The target is the N-terminal SAM-like domain of a phage integrase from Bacillaceae. Its binding site is largely helical, with a patch of aromatic and aliphatic side chains bordered by lysines and arginines.

Target sequence: MTQKYWESTREDIPILTRKVMNEYLLSLKLTNKAEATITKYRWILERFFSECLVSLDELTSEDVLTWLNKFSAGKNTKTLNLFLSTLSSFFQFCLEEEYLENMVMKTRWRLKIPQGLPNYLNEQEYAQVKLAAEKLPLRDRALILFLFSSGCRRAEVAKLCIENVNLDRRTAEILGKGNKYRQTHFSVECALVLKEYLLTRTYEKRFFIYE

Starting design, a 94-residue minibinder: SEEEERKKELQDRALAAMFEAGEELMDEEDFFDFKVILLELVEEGMSIELLEELIELFENGSEEAKREIAQAIADGDYDPEDLQELVEEVLAEQ

The predicted pose of the binder on its target:
């Protein structure tokens, strides 16, 4: 007998809360979310509502924050962000369906990804690198500016894919030592040169194409 | 399609083997993290090759190798491509 992955049967969750959870999970199913996605959301909601014992109609942002502070001890960032994302989605559904009068999640509770330009060179040294790079082909200029603006190693950039770069936010997800991703930032000038480079080359998964 | 059905079958088999092993290999808190992060990795996209390697590792691998990969997933440090590289390294060392 196959259990419905879009339905919680947890008896330690108050029945009215569980009904609202199941309406939410069904709405995900009806909009064609994948089974793995819905199952993940169900487990996260089950964990939250089995531990935060305030009824949904009385729940406040202080109640959620109190639970988050306790839950977060010893949890990795990915788990915490999955919880914040899932809880925000569920509480938005509750607000739209009028099960809640006010949003109980705050955007600022998400873990902040570091913002800023990595700078290994002083201002004068960086200006000299930029001037030298202007004489190079566009691909090489883009590569050099990215290396110096982001602080990445050449080997890391060789593996960089288009999907890893957000030109509007000027961020890149870089696979570093120990097979760990980190986010890095790059300058406005670098972003403009990267955009120009992409317009001049054929489509490839890798950001920088070797010729 | 037939390829999509094949991938779904591999996903189901990999998840079954990994959840069974992970429950024995980890405490309750790490296992919870393992489960939700593994489903996020599936959502991010796992190649057929990675799924086959995970099946091989979790059905046939040493307890030490399974524990290493399960803990790496529970720690949340890897996307699917990084996980594939780690799994291949671990499989090569067995």
């Amino acid at each position: 007998m196959t259990q419905k992955y879009w339905e919680s049967t947890r008896e330690d969750i108050p029945i009215l809360t569980r009904k609202v959870m199941n309406e939410y999970l069904l709405s995900l199913k009806l909009t064609n979310k994948a089974e793995a996605t819905i199952t993940k959301y169900r487990w996260i909601l089950e964990r939250f509502f089995s531990e935060c014992l305030v009824s949904l109609d009385e729940l406040t942002s202080e109640d959620v924050l109190t639970w988050l502070n306790k839950f977060s001890a010893g949890k990795n960032t990915k788990t915490l962000n999955l919880f914040l994302s899932t809880l925000s989605s569920f509480f938005q559904f509750c607000l739209e369906e009028e099960y809640l009068e006010n949003m109980v999640m705050k955007t600022r509770w998400r873990l902040k990804i570091p913002q800023g330009l990595p700078n290994y060179l002083n201002e004068q040294e960086y200006a000299q690198v930029k001037l030298a790079a202007e004489k190079l082909p566009l691909r090489d200029r883009a590569l050099i500016l990215f290396l110096f603006s982001s602080g990445c190693r050449r080997a890391e950039v060789a593996k960089l894919c288009i999907e890893n770069v957000n030109l509007d936010r000027r961020t890149a997800e870089i696979l570093g030592k120990g097979n760990k991703y980190r986010q890095t930032h790059f300058s406005v000038e670098c972003a403009l040169v990267l955009k120009e480079y992409l317009l001049t080359r054929t489509y490839e998964k890798r950001f920088f194409i070797y010729e | 399609s037939e390829e999509e059905e094949r991938k779904k079958e591999l996903q189901d088999r990999a998840l079954a083997a990994m959840f069974e092993a992970g429950e024995e290999l980890m405490d309750e808190e790490d296992f919870f993290d393992f489960k939700v992060i593994l489903l996020e990795l599936v959502e991010e996209g796992m190649s057929i090759e990675l799924l086959e390697e995970l099946i091989e590792l979790f059905e046939n691998g040493s307890e030490e190798a399974k524990r290493e990969i399960a803990q790496a997933i529970a720690d949340g440090d890897y996307d699917p491509e990084d996980l594939q590289e780690l799994v291949e390294e671990v499989l090569a060392e067995q």

The binder's second helix supplies most of the initial contacts, laying hydrophobic residues against target Trp43 and pairing acidic residues with the basic border. Each mutant is compared with the best design so far, called the reference. All structures, and all gains or losses in binding, are computational predictions that have not been checked by experiment.

## V36I and R67L

The V36I/R67L mutant is assessed first, and its predicted binding is stronger than that of the starting design. On the second helix, binder Val36 touches only target Trp43, whereas isoleucine also reaches Lys40, Ile44, Leu82 and Phe83. Binder Leu39 additionally meets target Ala36. Position 67, on the fourth helix, makes no lasting target contact in either form. Better filling of the hydrophobic patch is the likely explanation, although the changes are not tested separately. Both enter the reference.

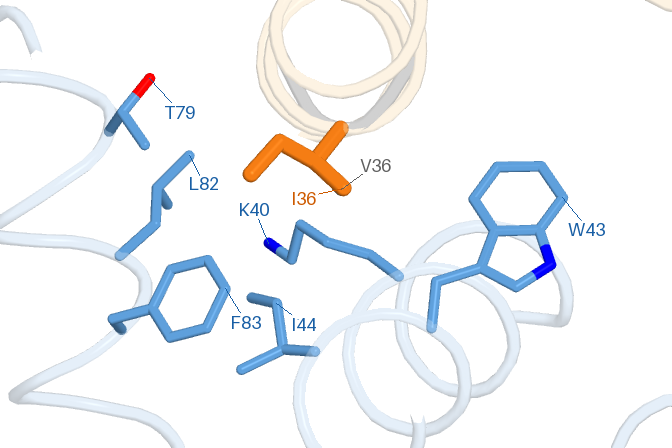
V36I, with the old side chain in gray, the new in orange, and target Lys40, Trp43, Ile44, Thr79, Leu82 and Phe83 in blue. These views use one predicted model apiece and draw its polar contacts as dashes; the discussion ignores those that don't recur across predictions.

## I37V and A74L

I37V with A74L is a large loss for predicted binding. Binder Ile37 rests against target Lys78, but the shorter valine only grazes Thr79. On the fourth helix, position 74 keeps its backbone hydrogen bond to target Asn76. Binder Val42 gains contact with target Ala36, while binder Ile36 loses target Phe83. Looser central packing may be responsible, though the bulkier leucine could also contribute. Neither change is kept.

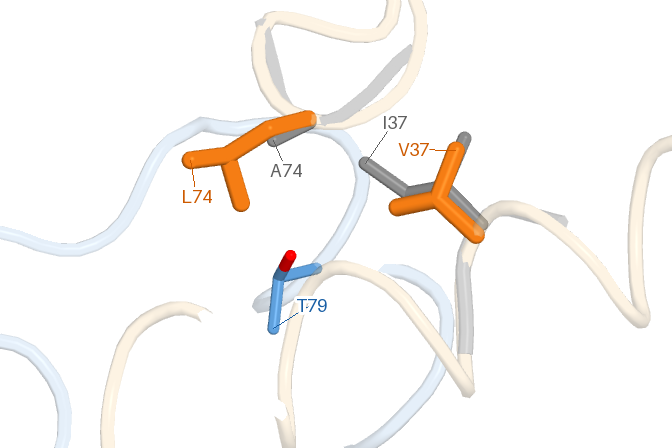
The I37V and A74L changes, shown with target Thr79.

## F32R and D33N

Due to F32R and D33N, the modelled interaction is severely undermined. In the reference's second helix, Phe32 lies against target Trp43, Arg47 and Phe83, while Asp33 forms a salt bridge with target Lys75 and touches Thr79. The mutant cannot be placed reliably, so its contacts are unknown. Adding a positive charge and removing a negative one plausibly suits this basic surface poorly. The reference stands.

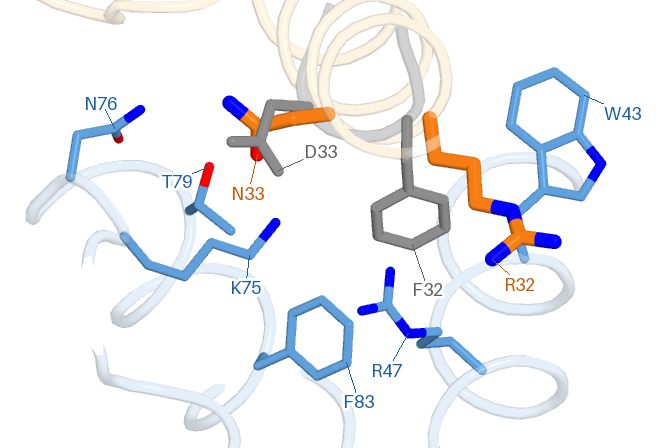
F32R and D33N overlaid on the reference pose, with target Trp43, Arg47, Lys75, Thr79 and Phe83.

## D33N and E40G

With D33N and E40G in place, the binder is predicted to fall far short of the reference. Asn33 merely brushes target Lys75 and Thr79. Binder Glu40 pairs with target Lys40 and lies against Lys78 and Leu82, whereas glycine scarcely reaches Lys40, which binder Ile36 also loses. Two salt bridges disappear and glycine may loosen the helix, so the cost cannot be assigned to one change. Both are discarded.

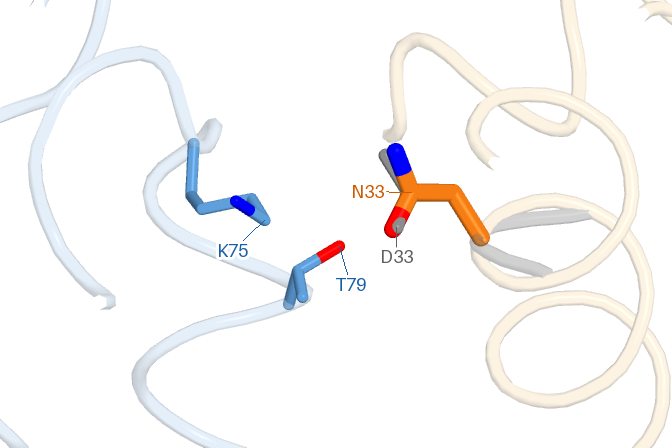
D33N beside target Lys75 and Thr79.

## E29D

For the E29D mutant, computed binding is much weaker than that of the reference. On the second helix, both glutamate and aspartate form salt bridges with target Arg47 and Lys75. The shorter side chain, however, loses contact with target Arg154, and binder Asp77 loses its bridge to target Arg153. Since charge is conserved, reach seems to matter here. Glu29 stays.

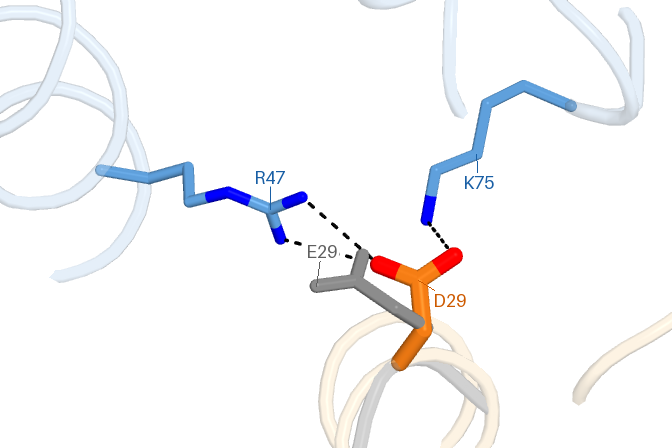
E29D with target Arg47 and Lys75.

## L39H

L39H is a loss for predicted binding. On the second helix, Leu39 fits against target Ala36, Thr39, Lys40 and Trp43, and histidine retains all of these except Lys40. Its flat, polar ring is probably a poorer match for a surface of methyl groups, an indole ring and a lysine's hydrocarbon stem. Leucine is retained.

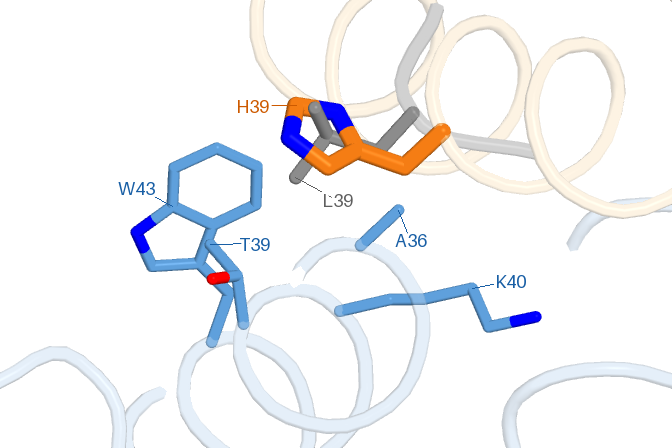
L39H among target Ala36, Thr39, Lys40 and Trp43.

## D33N and D77Q

Due to D33N and D77Q, the interaction is expected to weaken greatly. Binder Asp33 pairs with target Lys75, while Asp77, in a binder loop, pairs with target Arg153 and touches Lys177. No dependable pose emerges for the mutant. The amides can still form hydrogen bonds but carry no charge, suggesting lost electrostatic attraction as a cause. Neither is adopted.

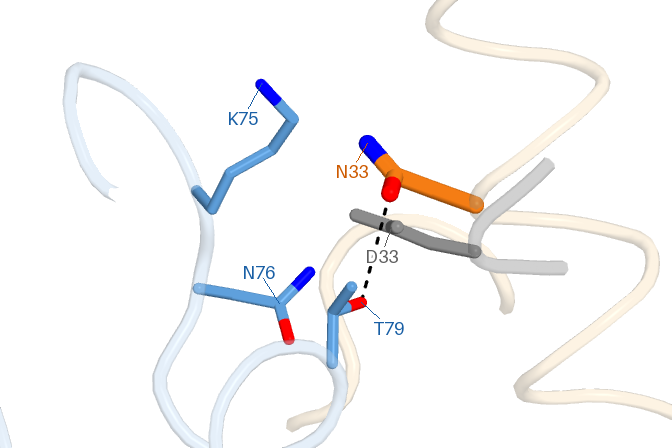
D33N near target Lys75, Asn76 and Thr79.

## F19K and E29D

With F19K and E29D in place, the modelled binder underperforms the reference by a wide margin. Phe19, on the first helix, normally contacts target Trp43, and binder Glu29 bridges target Arg47 and Lys75. The mutant's placement is too uncertain to give contacts. Lysine may be unwelcome at the hydrophobic patch, but E29D is already very costly alone, leaving the effect of F19K unresolved. The reference is unchanged.

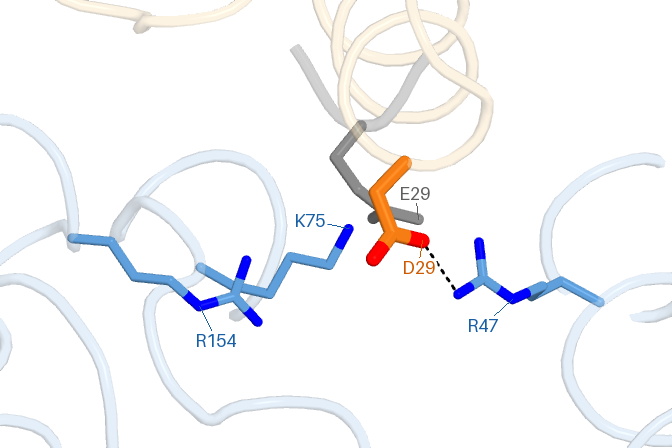
E29D with target Arg47, Lys75 and Arg154.

## I37W and Y78D

The I37W/Y78D mutant has far weaker predicted binding than the reference. Trp37 keeps contact with target Lys78 and adds a hydrogen bond to Thr79, while the loop aspartate loses the contact that Tyr78 makes with target Lys177. The binder shifts, gaining a backbone hydrogen bond from its Asp75 to target Asn76, but its Asp33, Ile36 and Glu44 lose target Thr79, Phe83 and Lys78, respectively. Either the bulky indole or the missing tyrosine could drive this displacement. Both changes are dropped.

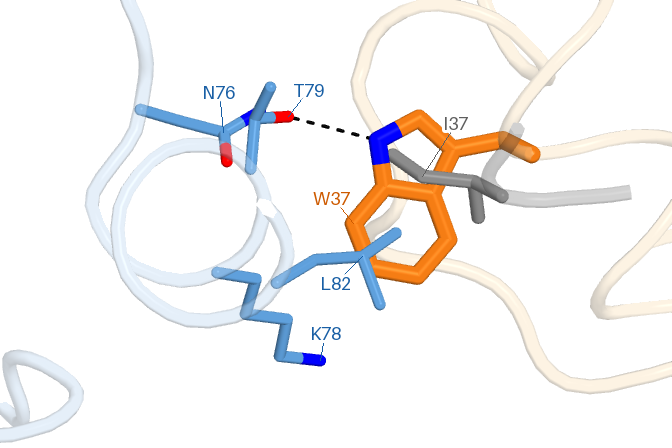
I37W with target Asn76, Lys78, Thr79 and Leu82.

## E40S

E40S is a gain for predicted binding. Serine keeps glutamate's contact with target Leu82 but gives up Lys78 and the salt bridge to Lys40. Binder Asp77 also loses its bridge to target Arg153. The contacts therefore do not explain the gain, though a small side chain might avoid the cost of partly burying a charge beside the hydrophobic patch. E40S joins V36I and R67L in the reference.

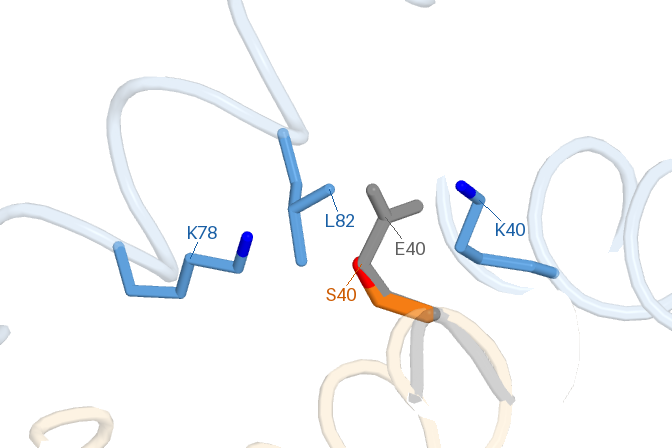
E40S beside target Lys40, Lys78 and Leu82.

## E29D and L39M

Due to E29D and L39M, the computed interaction is undermined. Asp29 preserves the bridges to target Arg47 and Lys75, and Met39 touches the same target residues as leucine, but binder Asp33 loses a hydrogen bond to target Thr79. Given its earlier effect alone, E29D is the likelier cause. Neither change is carried forward.

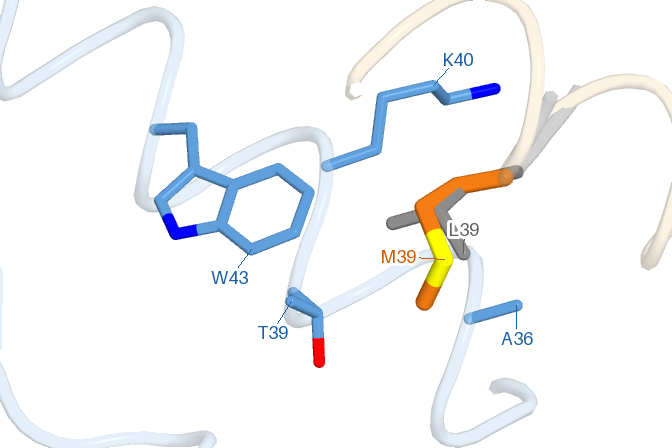
L39M against target Ala36, Thr39, Lys40 and Trp43.

## K35M and D82E

With K35M and D82E in place, the binder is predicted to outbind the reference. On the second helix, methionine lies against target Trp43 as lysine does, but brings no positive charge to the basic site. On the fifth helix, Glu82 loses the bridge that Asp82 makes to target Arg153. Binder Asp77 takes over that partner, while binder Tyr78 meets target Lys177 and hydrogen-bonds to the backbone of Gly178. The gain could reflect the neutral side chain, the loop contacts or both. The pair enters the reference.

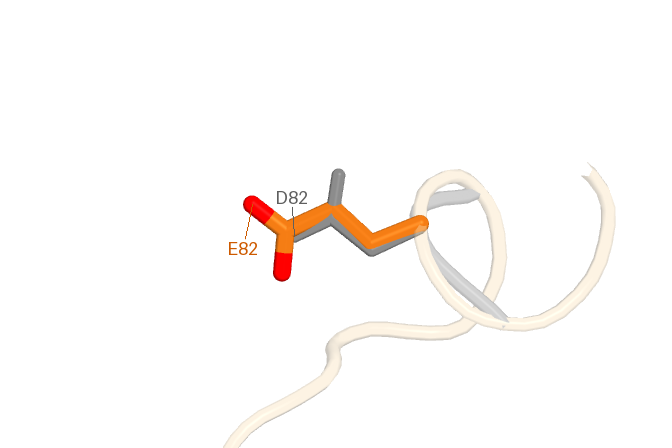
D82E, with no target residue near enough to be drawn.

## I37H and L39M

For the I37H/L39M mutant, predicted binding is on par with that of the reference. His37 keeps target Lys78, adds Leu82 and hydrogen-bonds to Thr79, while Met39 retains leucine's partners. Binder Ser40, Glu43 and Gly76 also gain contacts. However, binder Ile36 loses target Ile44 and Phe83, and binder Asp33 loses target Thr79. These effects may cancel, and the reference remains as it is.

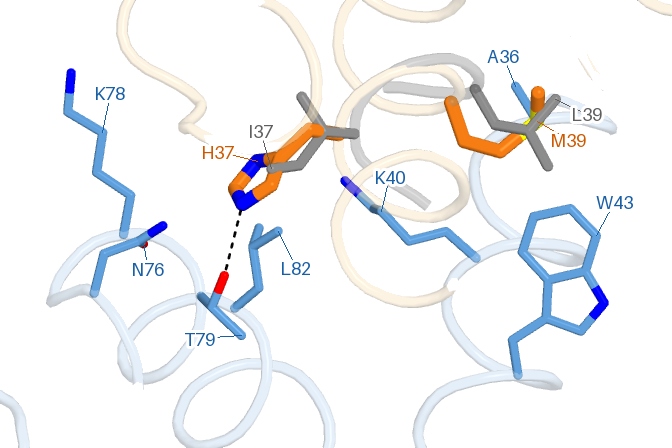
L39M and I37H with target Ala36, Lys40, Trp43, Lys78, Thr79 and Leu82.

## F19Y and S40T

F19Y with S40T is a large loss for modelled binding. Tyr19 still contacts target Trp43, but Thr40 trades serine's packing against target Leu82 for glancing contacts with Lys40, Lys78 and Leu82. Target Trp43 gains binder Phe31 but loses Leu39, binder Glu44 loses its bridge to target Lys78, and binder Asp12 approaches the like-charged target Glu35. Either the added hydroxyl or threonine's branching might unsettle the fit. Neither is kept.

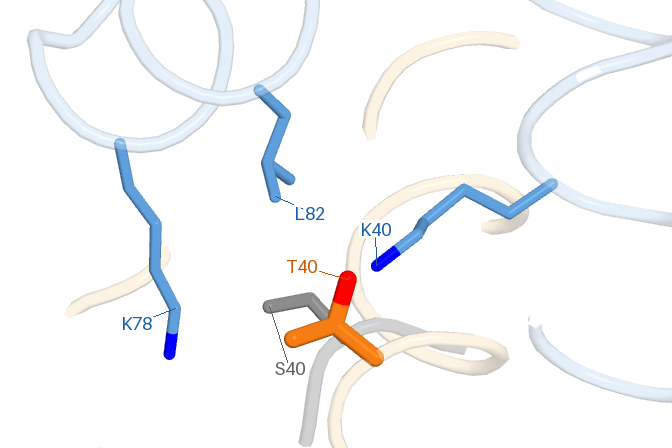
S40T near target Lys40, Lys78 and Leu82.

## D33S

Due to D33S, the predicted interaction is sharply weakened. Serine hydrogen-bonds to target Thr79 but forfeits aspartate's salt bridge to Lys75. Binder Tyr78 loses its bond to target Gly178, and binder Asp12 nears target Glu35. This single change points to a need for negative charge at position 33, consistent with every mutant containing D33N. Aspartate is retained.

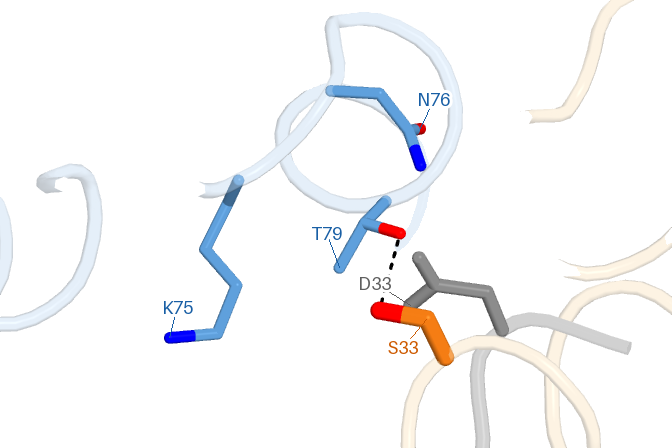
D33S with target Lys75, Asn76 and Thr79.

## The resulting design

The best design carries K35M, V36I, E40S, R67L and D82E. Its interface is modelled with confidence, and its predicted binding is far stronger than that of the starting design.

Final sequence: SEEEERKKELQDRALAAMFEAGEELMDEEDFFDFMIILLSLVEEGMSIELLEELIELFENGSEEAKLEIAQAIADGDYDPEELQELVEEVLAEQ

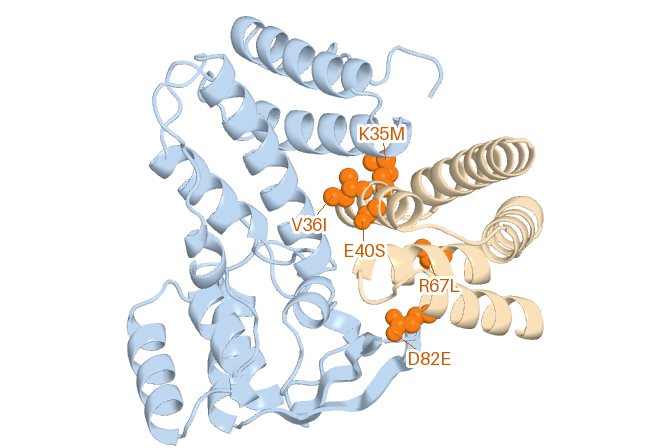
The final complex, with the target in pale blue, the binder in pale orange and the changed side chains as orange spheres.

The predictions favor a helix that covers target Trp43 and its neighbours with hydrophobic side chains: binder Phe32, Met35, Ile36 and Leu39, supported by Phe19. Isoleucine at binder position 36 spans the patch, although its benefit, like that of Met35, is seen only alongside another change. Position 39 prefers leucine to histidine, and position 40 prefers small serine to glutamate. Isoleucine serves at position 37, with His37 and Met39 tolerated as a pair.

Around this core, the predictions favor acidic residues that reach the basic border, above all binder Glu29 for target Arg47 and Lys75, and binder Asp33 for Lys75. The binder's loop residues Asp77 and Tyr78 extend the interface to target Arg153, Lys177 and Gly178. The clearest things to avoid are shortening Glu29, neutralizing Asp33 and placing a polar ring at position 39. Paired changes also suggest caution with positive charges near target Trp43, and with valine or tryptophan at binder position 37.